Tuning a helical minibinder against a DUF1573 protein

A phenylalanine projects from the hydrophobic N-terminal helix of the target, a DUF1573 domain-containing protein from Bacteroidota, and in the starting model side chains from the binder's second and third helices gathered around its ring. The binder, a chain of 74 residues, also reached a group of target loops bearing prolines, leucines and basic residues.

Target sequence: MKKIGILILFAFFVFQIQAQQKTTKKTTRVVLKFNETTFQYGNIYYGSEGTHAFKFVNAGSEPLLLSRPRSSCGCTVPTWPKAPILPGDSGTINVAYNTHILGEFNKTVTVHSNAPKPVVLHIHGKVVPRPKPMLPVKQTDKGGTPINK

Starting binder sequence: SAYMHIIQYLIALQFFDSEEDQDTVREAVIVKMKIMSTLEEIAEAEGDEEERERLEKELMELFSSYFRKLFKLA

This is the structural model for those sequences.
Amino acid sequence: MKKIGILILFAFFVFQIQAQQKTTKKTTRVVLKFNETTFQYGNIYYGSEGTHAFKFVNAGSEPLLLSRPRSSCGCTVPTWPKAPILPGDSGTINVAYNTHILGEFNKTVTVHSNAPKPVVLHIHGKVVPRPKPMLPVKQTDKGGTPINK
Amino acid sequence: SAYMHIIQYLIALQFFDSEEDQDTVREAVIVKMKIMSTLEEIAEAEGDEEERERLEKELMELFSSYFRKLFKLA
Repeated sequence: MKKIGILILFAFFVFQIQAQQKTTKKTTRVVLKFNETTFQYGNIYYGSEGTHAFKFVNAGSEPLLLSRPRSSCGCTVPTWPKAPILPGDSGTINVAYNTHILGEFNKTVTVHSNAPKPVVLHIHGKVVPRPKPMLPVKQTDKGGTPINK
Repeated sequence: SAYMHIIQYLIALQFFDSEEDQDTVREAVIVKMKIMSTLEEIAEAEGDEEERERLEKELMELFSSYFRKLFKLA
């Protein structure tokens, strides 16, 4: 079945080149706009959740289609919208840092699409060790038990 | 418009099962959209030889990218 899929991609390409229509619009038609492109985790404990959702909107006039986001080592993108995002619609890019890596981190996720330029998302923070109790915390009760009758 | 490219994307995906192939199809469609956009820019740059030359070079790189992705799917 892959041969049919490849032929479709090729045939549509050839057909669309021949049928090219000049548009009158001069502004960017696809606009990938994030609410914020940087997120600060602060200090987080080893083994904690290192997740964050970056929200975006298609602020353009044409459908937006994303490529799989590319992330730095230690950072993943477990969920992101694979379906087209229509004008005015929004979505999220969920990122996750591996909090089993101690120390400061400064990682990026690059979001490519049919918009003219890619968007680079940044996450910053520091994974710190969990405090280790030196001795068990003991419950200290007051002496004596009151007796009611 | 970009809606035709989206329809092509949705149809073509039916013929590929793996996530890797589906990612490649998505990227190929994105490159095709950029090819069409660049062709429009070239048509609108009549009379600006430097801009036409820059756009034609970009166009050749996009064509190469598109067909590399088709070969990857083969």

Every structure and outcome here reflects how a prediction model saw the interface, and none was measured in a laboratory. Each variant was made from the best design so far, called the parent sequence, and compared with it.

Variant 1 combined Ile6→Leu, Tyr9→Arg, Phe16→Glu and Phe67→Trp. Binder Ile6 and Tyr9 had shared target Leu65, while Phe16 lay against target Lys2, Gly5 and Ile6, and Phe67 against target Phe10 and Phe13. The modelled interface deteriorated sharply, and the binder could not be placed reliably. Bringing charges into largely nonpolar contacts may have been responsible, although no mutation was isolated.

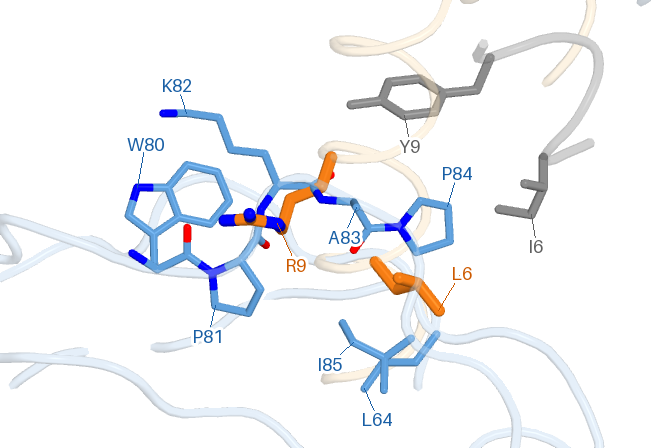
Ile6→Leu and Tyr9→Arg are laid onto the parent's pose near target Lys82 and Pro84, with old side chains gray, new ones orange and target residues blue. Throughout, dashed lines are the polar contacts of just the one model drawn; the text follows the consensus of the predictions, so the two can differ.

Variant 2 carried Tyr3→His, Phe15→Leu, Glu27→Gln and Ile30→Leu. Binder Tyr3 had touched target Pro63, Phe15 had covered the start of the target helix, Glu27 had grazed target Ser67, and Ile30 had nestled among target Leu65, Leu66, Ser67, Ser113 and Asn114. Predicted binding was much weaker. No dependable pose emerged, perhaps because several packing surfaces were reshaped at once.

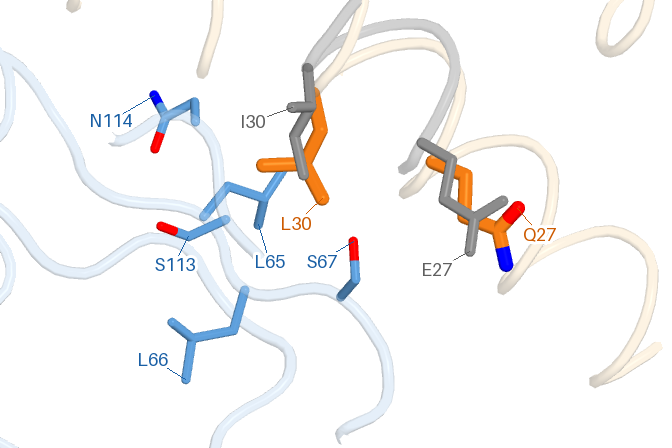
Ile30→Leu and Glu27→Gln are shown with target Leu65, Ser67 and Asn114.

Variant 3 introduced Met4→Val, Ile6→Asp, Glu19→Tyr and Glu27→Lys. Binder Ile6 had contacted target Pro63, Leu65 and Pro84, and Glu19 had formed a salt bridge with target Arg68; the other two made only marginal contact. The variant was far inferior by the score, and its placement was uncertain. A carboxylate in a hydrophobic patch and the loss of an ion pair are both plausible causes.

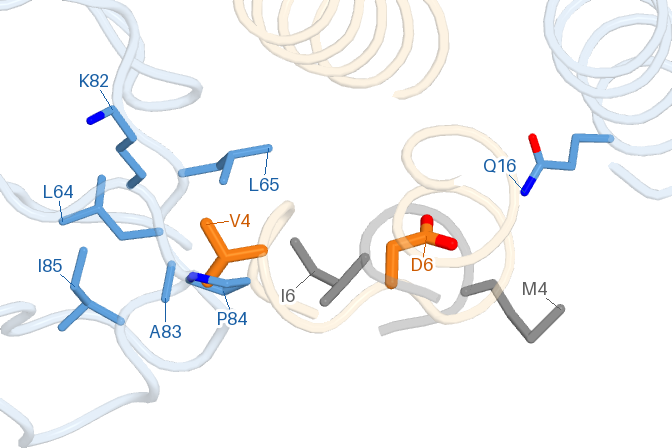
Ile6→Asp and Met4→Val are overlaid on the parent's pose beside target Gln16, Leu65 and Pro84.

Variant 4 made the single mutation Phe16→Tyr, in the loop after the binder's first helix, where the ring had rested on target Lys2, Gly5 and Ile6. Predicted affinity increased, and this became the parent sequence. The tyrosine stayed against Lys2 and Gly5 and formed hydrogen bonds to the target backbone at Lys2 and Ile6. Its hydroxyl probably added a polar anchor while preserving the flat ring, which suits the space beside a glycine. Among other shifts, binder Glu27 gained a hydrogen bond to target Ser67, and binder Ala2 lost one to target Glu62.

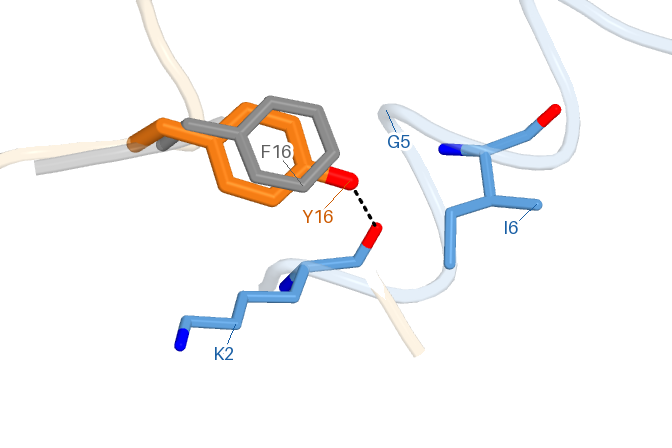
Phe16→Tyr is shown with target Lys2, Gly5 and Ile6.

Variant 5 paired Glu19→Asp with Leu73→Lys. Binder Glu19 had bridged to target Arg68, and Leu73, at the end of the third helix, had met target Ile6. Predicted affinity decreased steeply, leaving no trustworthy pose. Aspartate has a shorter reach than glutamate, and lysine brings charge to a nonpolar contact, so either could have contributed.

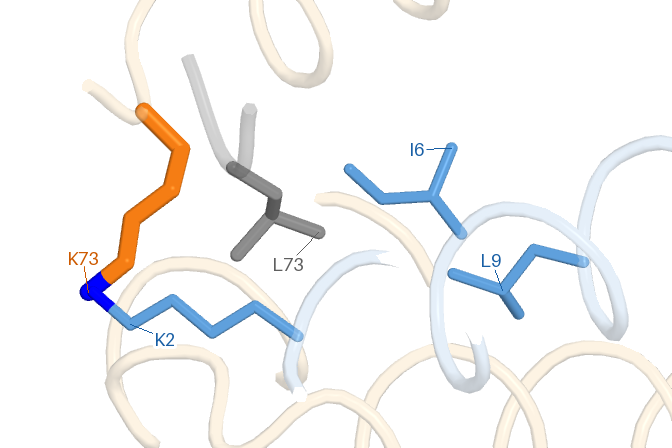
Leu73→Lys is laid onto the parent's pose near target Lys2, Ile6 and Leu9.

Variant 6 comprised Tyr3→Leu, Gln22→Lys, Lys32→Gln and Met36→Leu. Binder Tyr3 had touched target Pro63, Gln22 had no regular partner, and Lys32 and Met36 had both engaged target Phe13 and Gln16. The modelled interface deteriorated greatly. Binder Leu3 made no lasting contact, Leu36 no longer reached target Phe13, and Gln32 traded the hydrogen bond with target Gln16 for one to the backbone of target Leu9. The lost packing may have outweighed new contacts at target Phe12.

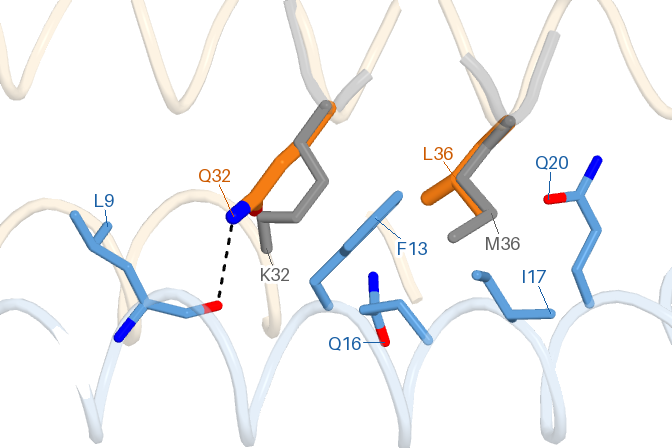
Met36→Leu and Lys32→Gln appear with target Leu9, Phe13, Gln16 and Ile17.

Variant 7 changed only Leu73→Tyr, at the binder's contact with target Ile6. Predicted binding was far weaker, and the complex could not be modelled with confidence. Together with the lysine variant, this suggests a preference for a compact aliphatic side chain over a longer one with a polar tip.

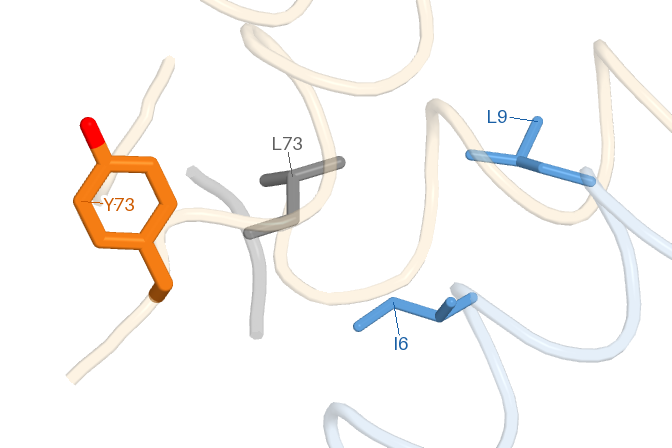
Leu73→Tyr is overlaid on the parent's pose beside target Ile6 and Leu9.

Variant 8 tested Ile30→Gln in the binder's second helix, where isoleucine had spanned the target loops carrying Leu65 and Asn114. The result was greatly inferior by the score and had no settled pose. Glutamine is flexible and polar, and probably cannot replace a stiff hydrophobic plug. The leucine in variant 2 hinted that shape matters too, though other mutations accompanied it.

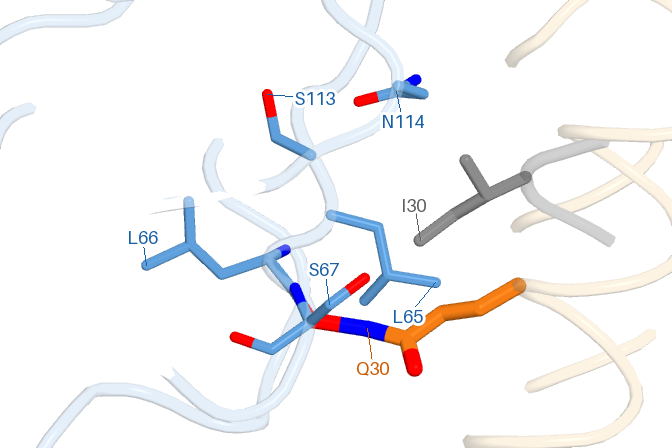
Ile30→Gln is shown among target Leu65, Leu66, Ser67, Ser113 and Asn114.

Variant 9 placed Glu44→Asn farther along that helix, where glutamate had only brushed target Thr23, Thr24 and Lys26. Predicted affinity was essentially unchanged, and the parent sequence was kept. The asparagine touched target Lys25, but this peripheral contact apparently mattered little.

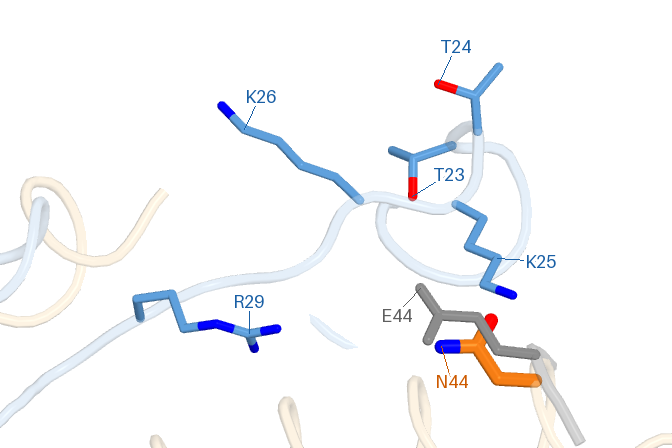
Glu44→Asn is shown near target Thr23, Thr24, Lys25 and Lys26.

Variant 10 isolated Tyr3→Leu, replacing the binder ring that lay against target Pro63. The modelled interface deteriorated severely, with no reliable docking arrangement. Aromatic rings stack well on proline, and neither leucine nor the smaller histidine of variant 2 may offer enough surface. This mutation could also account for much of the loss in variant 6.

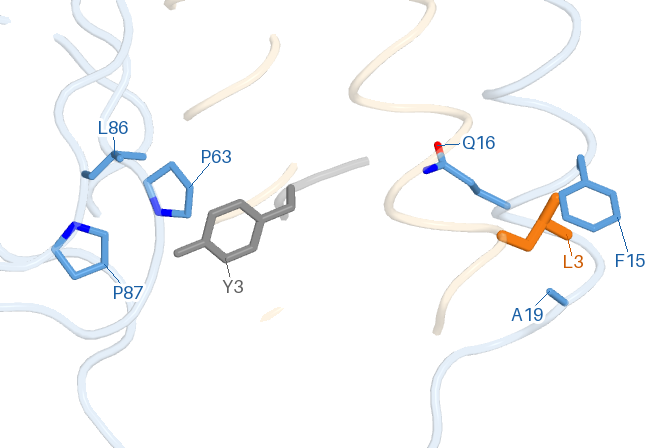
Tyr3→Leu is laid onto the parent's pose near target Pro63, Leu86 and Pro87.

Variant 11 joined Tyr9→Leu to Ser37→Arg. Binder Tyr9 had contacted target Leu65 and Pro84 and hydrogen-bonded to the backbone of target Lys82, whereas Ser37 had no consistent partner. Predicted binding was stronger, and both mutations entered the parent sequence. Binder Leu9 kept the nonpolar contacts without the hydrogen bond, and Arg37 lay against target Arg29 despite their like charges. These contacts do not readily explain the gain, although a small repositioning may have helped, since binder Gln8 now engaged target Leu9.

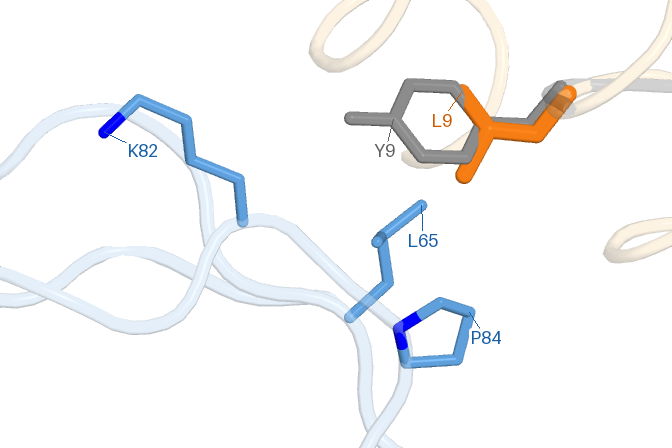
Tyr9→Leu is shown with target Leu65, Lys82 and Pro84.

Variant 12 brought together Ile6→Leu, Gln8→Glu, Leu10→Lys and Lys32→Glu. Binder Ile6 had met target Pro63 and Pro84, Gln8 target Leu9 and Phe12, and Lys32 target Phe13 and Gln16; Leu10 had no stable contact. The variant was superior by the score and became the parent sequence. The new residues preserved the packing but lost the hydrogen bonds to target Leu9 and Gln16, while binder His5 and Ile7 gained contacts with target Gln16 and Phe12, respectively. A more negative binder may suit this basic target, but no single mutation can take the credit.

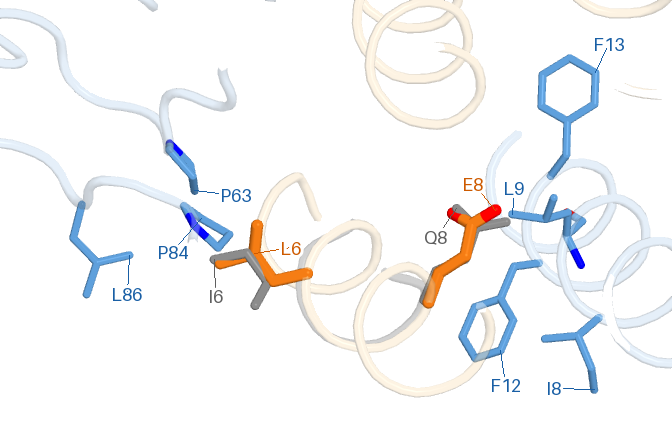
Gln8→Glu and Ile6→Leu appear with target Leu9, Phe12, Pro63 and Pro84.

Variant 13 carried Leu6→Phe and Leu39→His. Binder Leu6 had sat against target Pro63 and Pro84, and Leu39 had skimmed target Gln20. Predicted affinity decreased. Binder Phe6 reached target Leu86 as well as both prolines, and His39 remained marginal. The larger ring may have nudged the first helix, since binder Ala2 lost contact with target Glu62, but the histidine cannot be excluded.

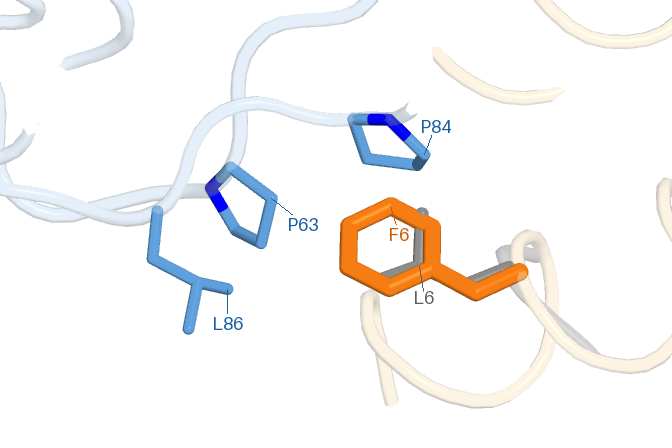
Leu6→Phe is shown with target Pro63, Pro84 and Leu86.

Variant 14 combined Leu39→Phe, at the fringe near target Gln20, with Tyr66→Phe, at a contact with target Phe13. Predicted binding was about the same, and neither mutation was retained. Binder Phe39 made fuller contact with target Gln20, and Phe66 stayed on target Phe13, suggesting that the hydroxyl there was dispensable.

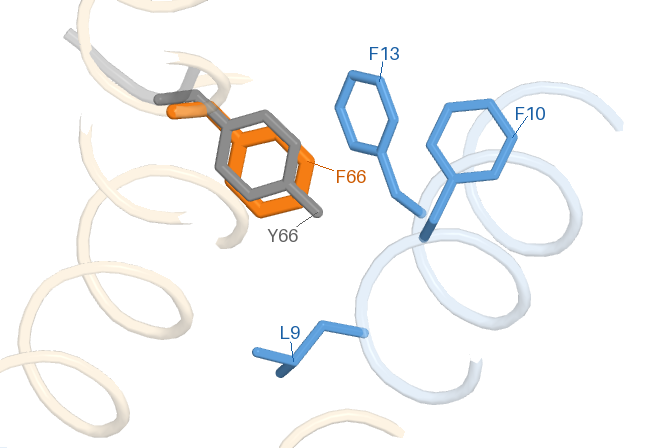
Tyr66→Phe is shown beside target Leu9, Phe10 and Phe13.

Variant 15 introduced Leu6→Met, Val29→Ser, Ile30→Gln and Ala74→Leu. Binder Leu6 had touched the target's Pro63 and Pro84, Val29 and Ile30 had shared target Leu65, and Ala74 had scarcely reached target Ile6. Predicted affinity decreased greatly, and no convincing pose was found. Ile30→Gln had done as much alone and was probably sufficient here.

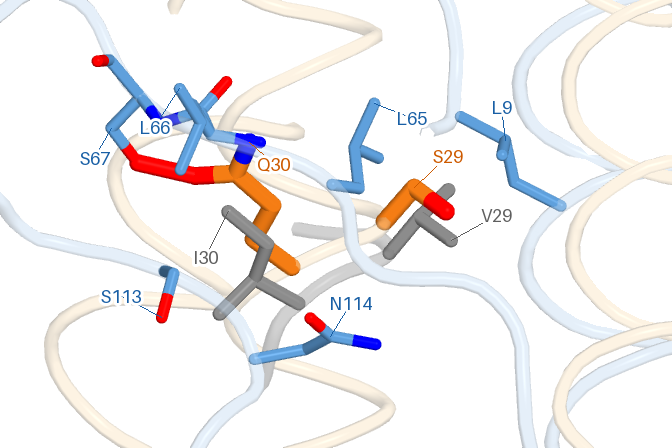
Ile30→Gln and Val29→Ser appear with target Leu65, Leu66 and Asn114.

Variant 16 made the mutation Ile35→Val, shortening a binder side chain that rested on target Phe13. It was far inferior by the score, with the binder's position left unresolved. The missing carbon may have loosened the cluster around that ring, or valine's lower helix propensity may have unsettled the second helix.

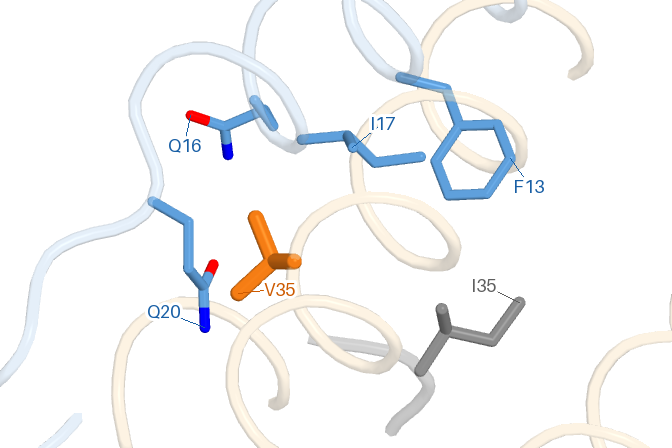
Ile35→Val is overlaid on the parent's pose near target Phe13, Gln16 and Ile17.

Variant 17 comprised Tyr16→Leu, Glu19→Gln, Asp23→Arg and Glu40→Asp. Binder Tyr16 had hydrogen-bonded to the target helix, Glu19 and Asp23 had both paired with target Arg68, and Glu40 had lightly touched target Gln20 and Gln21. The modelled interface deteriorated drastically and offered no credible pose. Removing the tyrosine and both salt bridges, while setting a positive charge near Arg68, is a likely explanation, though the effects cannot be separated.

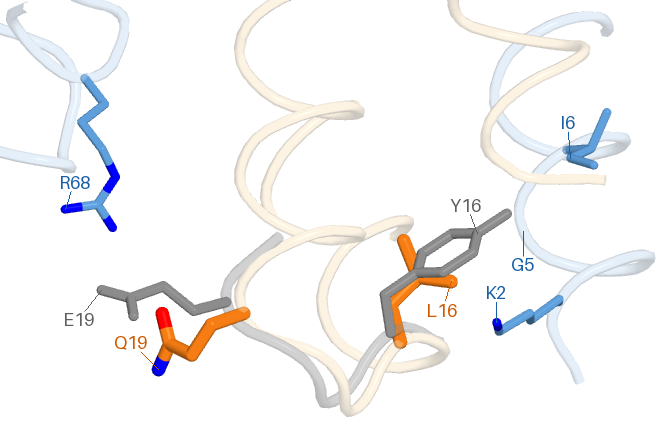
Tyr16→Leu and Glu19→Gln are laid onto the parent's pose with target Lys2, Gly5, Ile6 and Arg68.

The best design was therefore variant 12, carrying Ile6→Leu, Gln8→Glu, Tyr9→Leu, Leu10→Lys, Phe16→Tyr, Lys32→Glu and Ser37→Arg. It was far superior to the start by the score, and its interface was predicted with confidence.

Final binder sequence: SAYMHLIELKIALQFYDSEEDQDTVREAVIVEMKIMRTLEEIAEAEGDEEERERLEKELMELFSSYFRKLFKLA

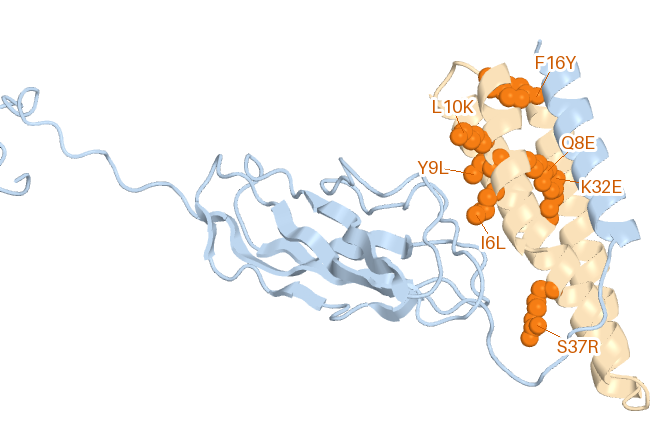
The final complex is shown with the target pale blue, the binder pale orange and side chains that differ from the start as orange spheres.

The predictions favor a binder that holds both the target's helix and its loops with closely fitted, mostly hydrophobic side chains. Single mutations give the clearest guidance. Along the helix, they favor binder Tyr16 bonding to the backbone, Leu73 against target Ile6, and Ile35 against target Phe13. At the loops, they favor binder Tyr3 on target Pro63 and Ile30 between target Leu65 and Asn114.

Combined mutations give more tentative support to leucines at binder positions 6 and 9, and to acidic residues at 19 and 23 facing target Arg68. Binder positions 39 and 44 appear to allow some variation, and 66 seems to accept phenylalanine as well as tyrosine. The predictions disfavor polar replacements at 30 and 73, loss of the ring at 3, and even a small trim at 35, and they suggest caution with charges at 6 or 9 and with extra bulk at 6.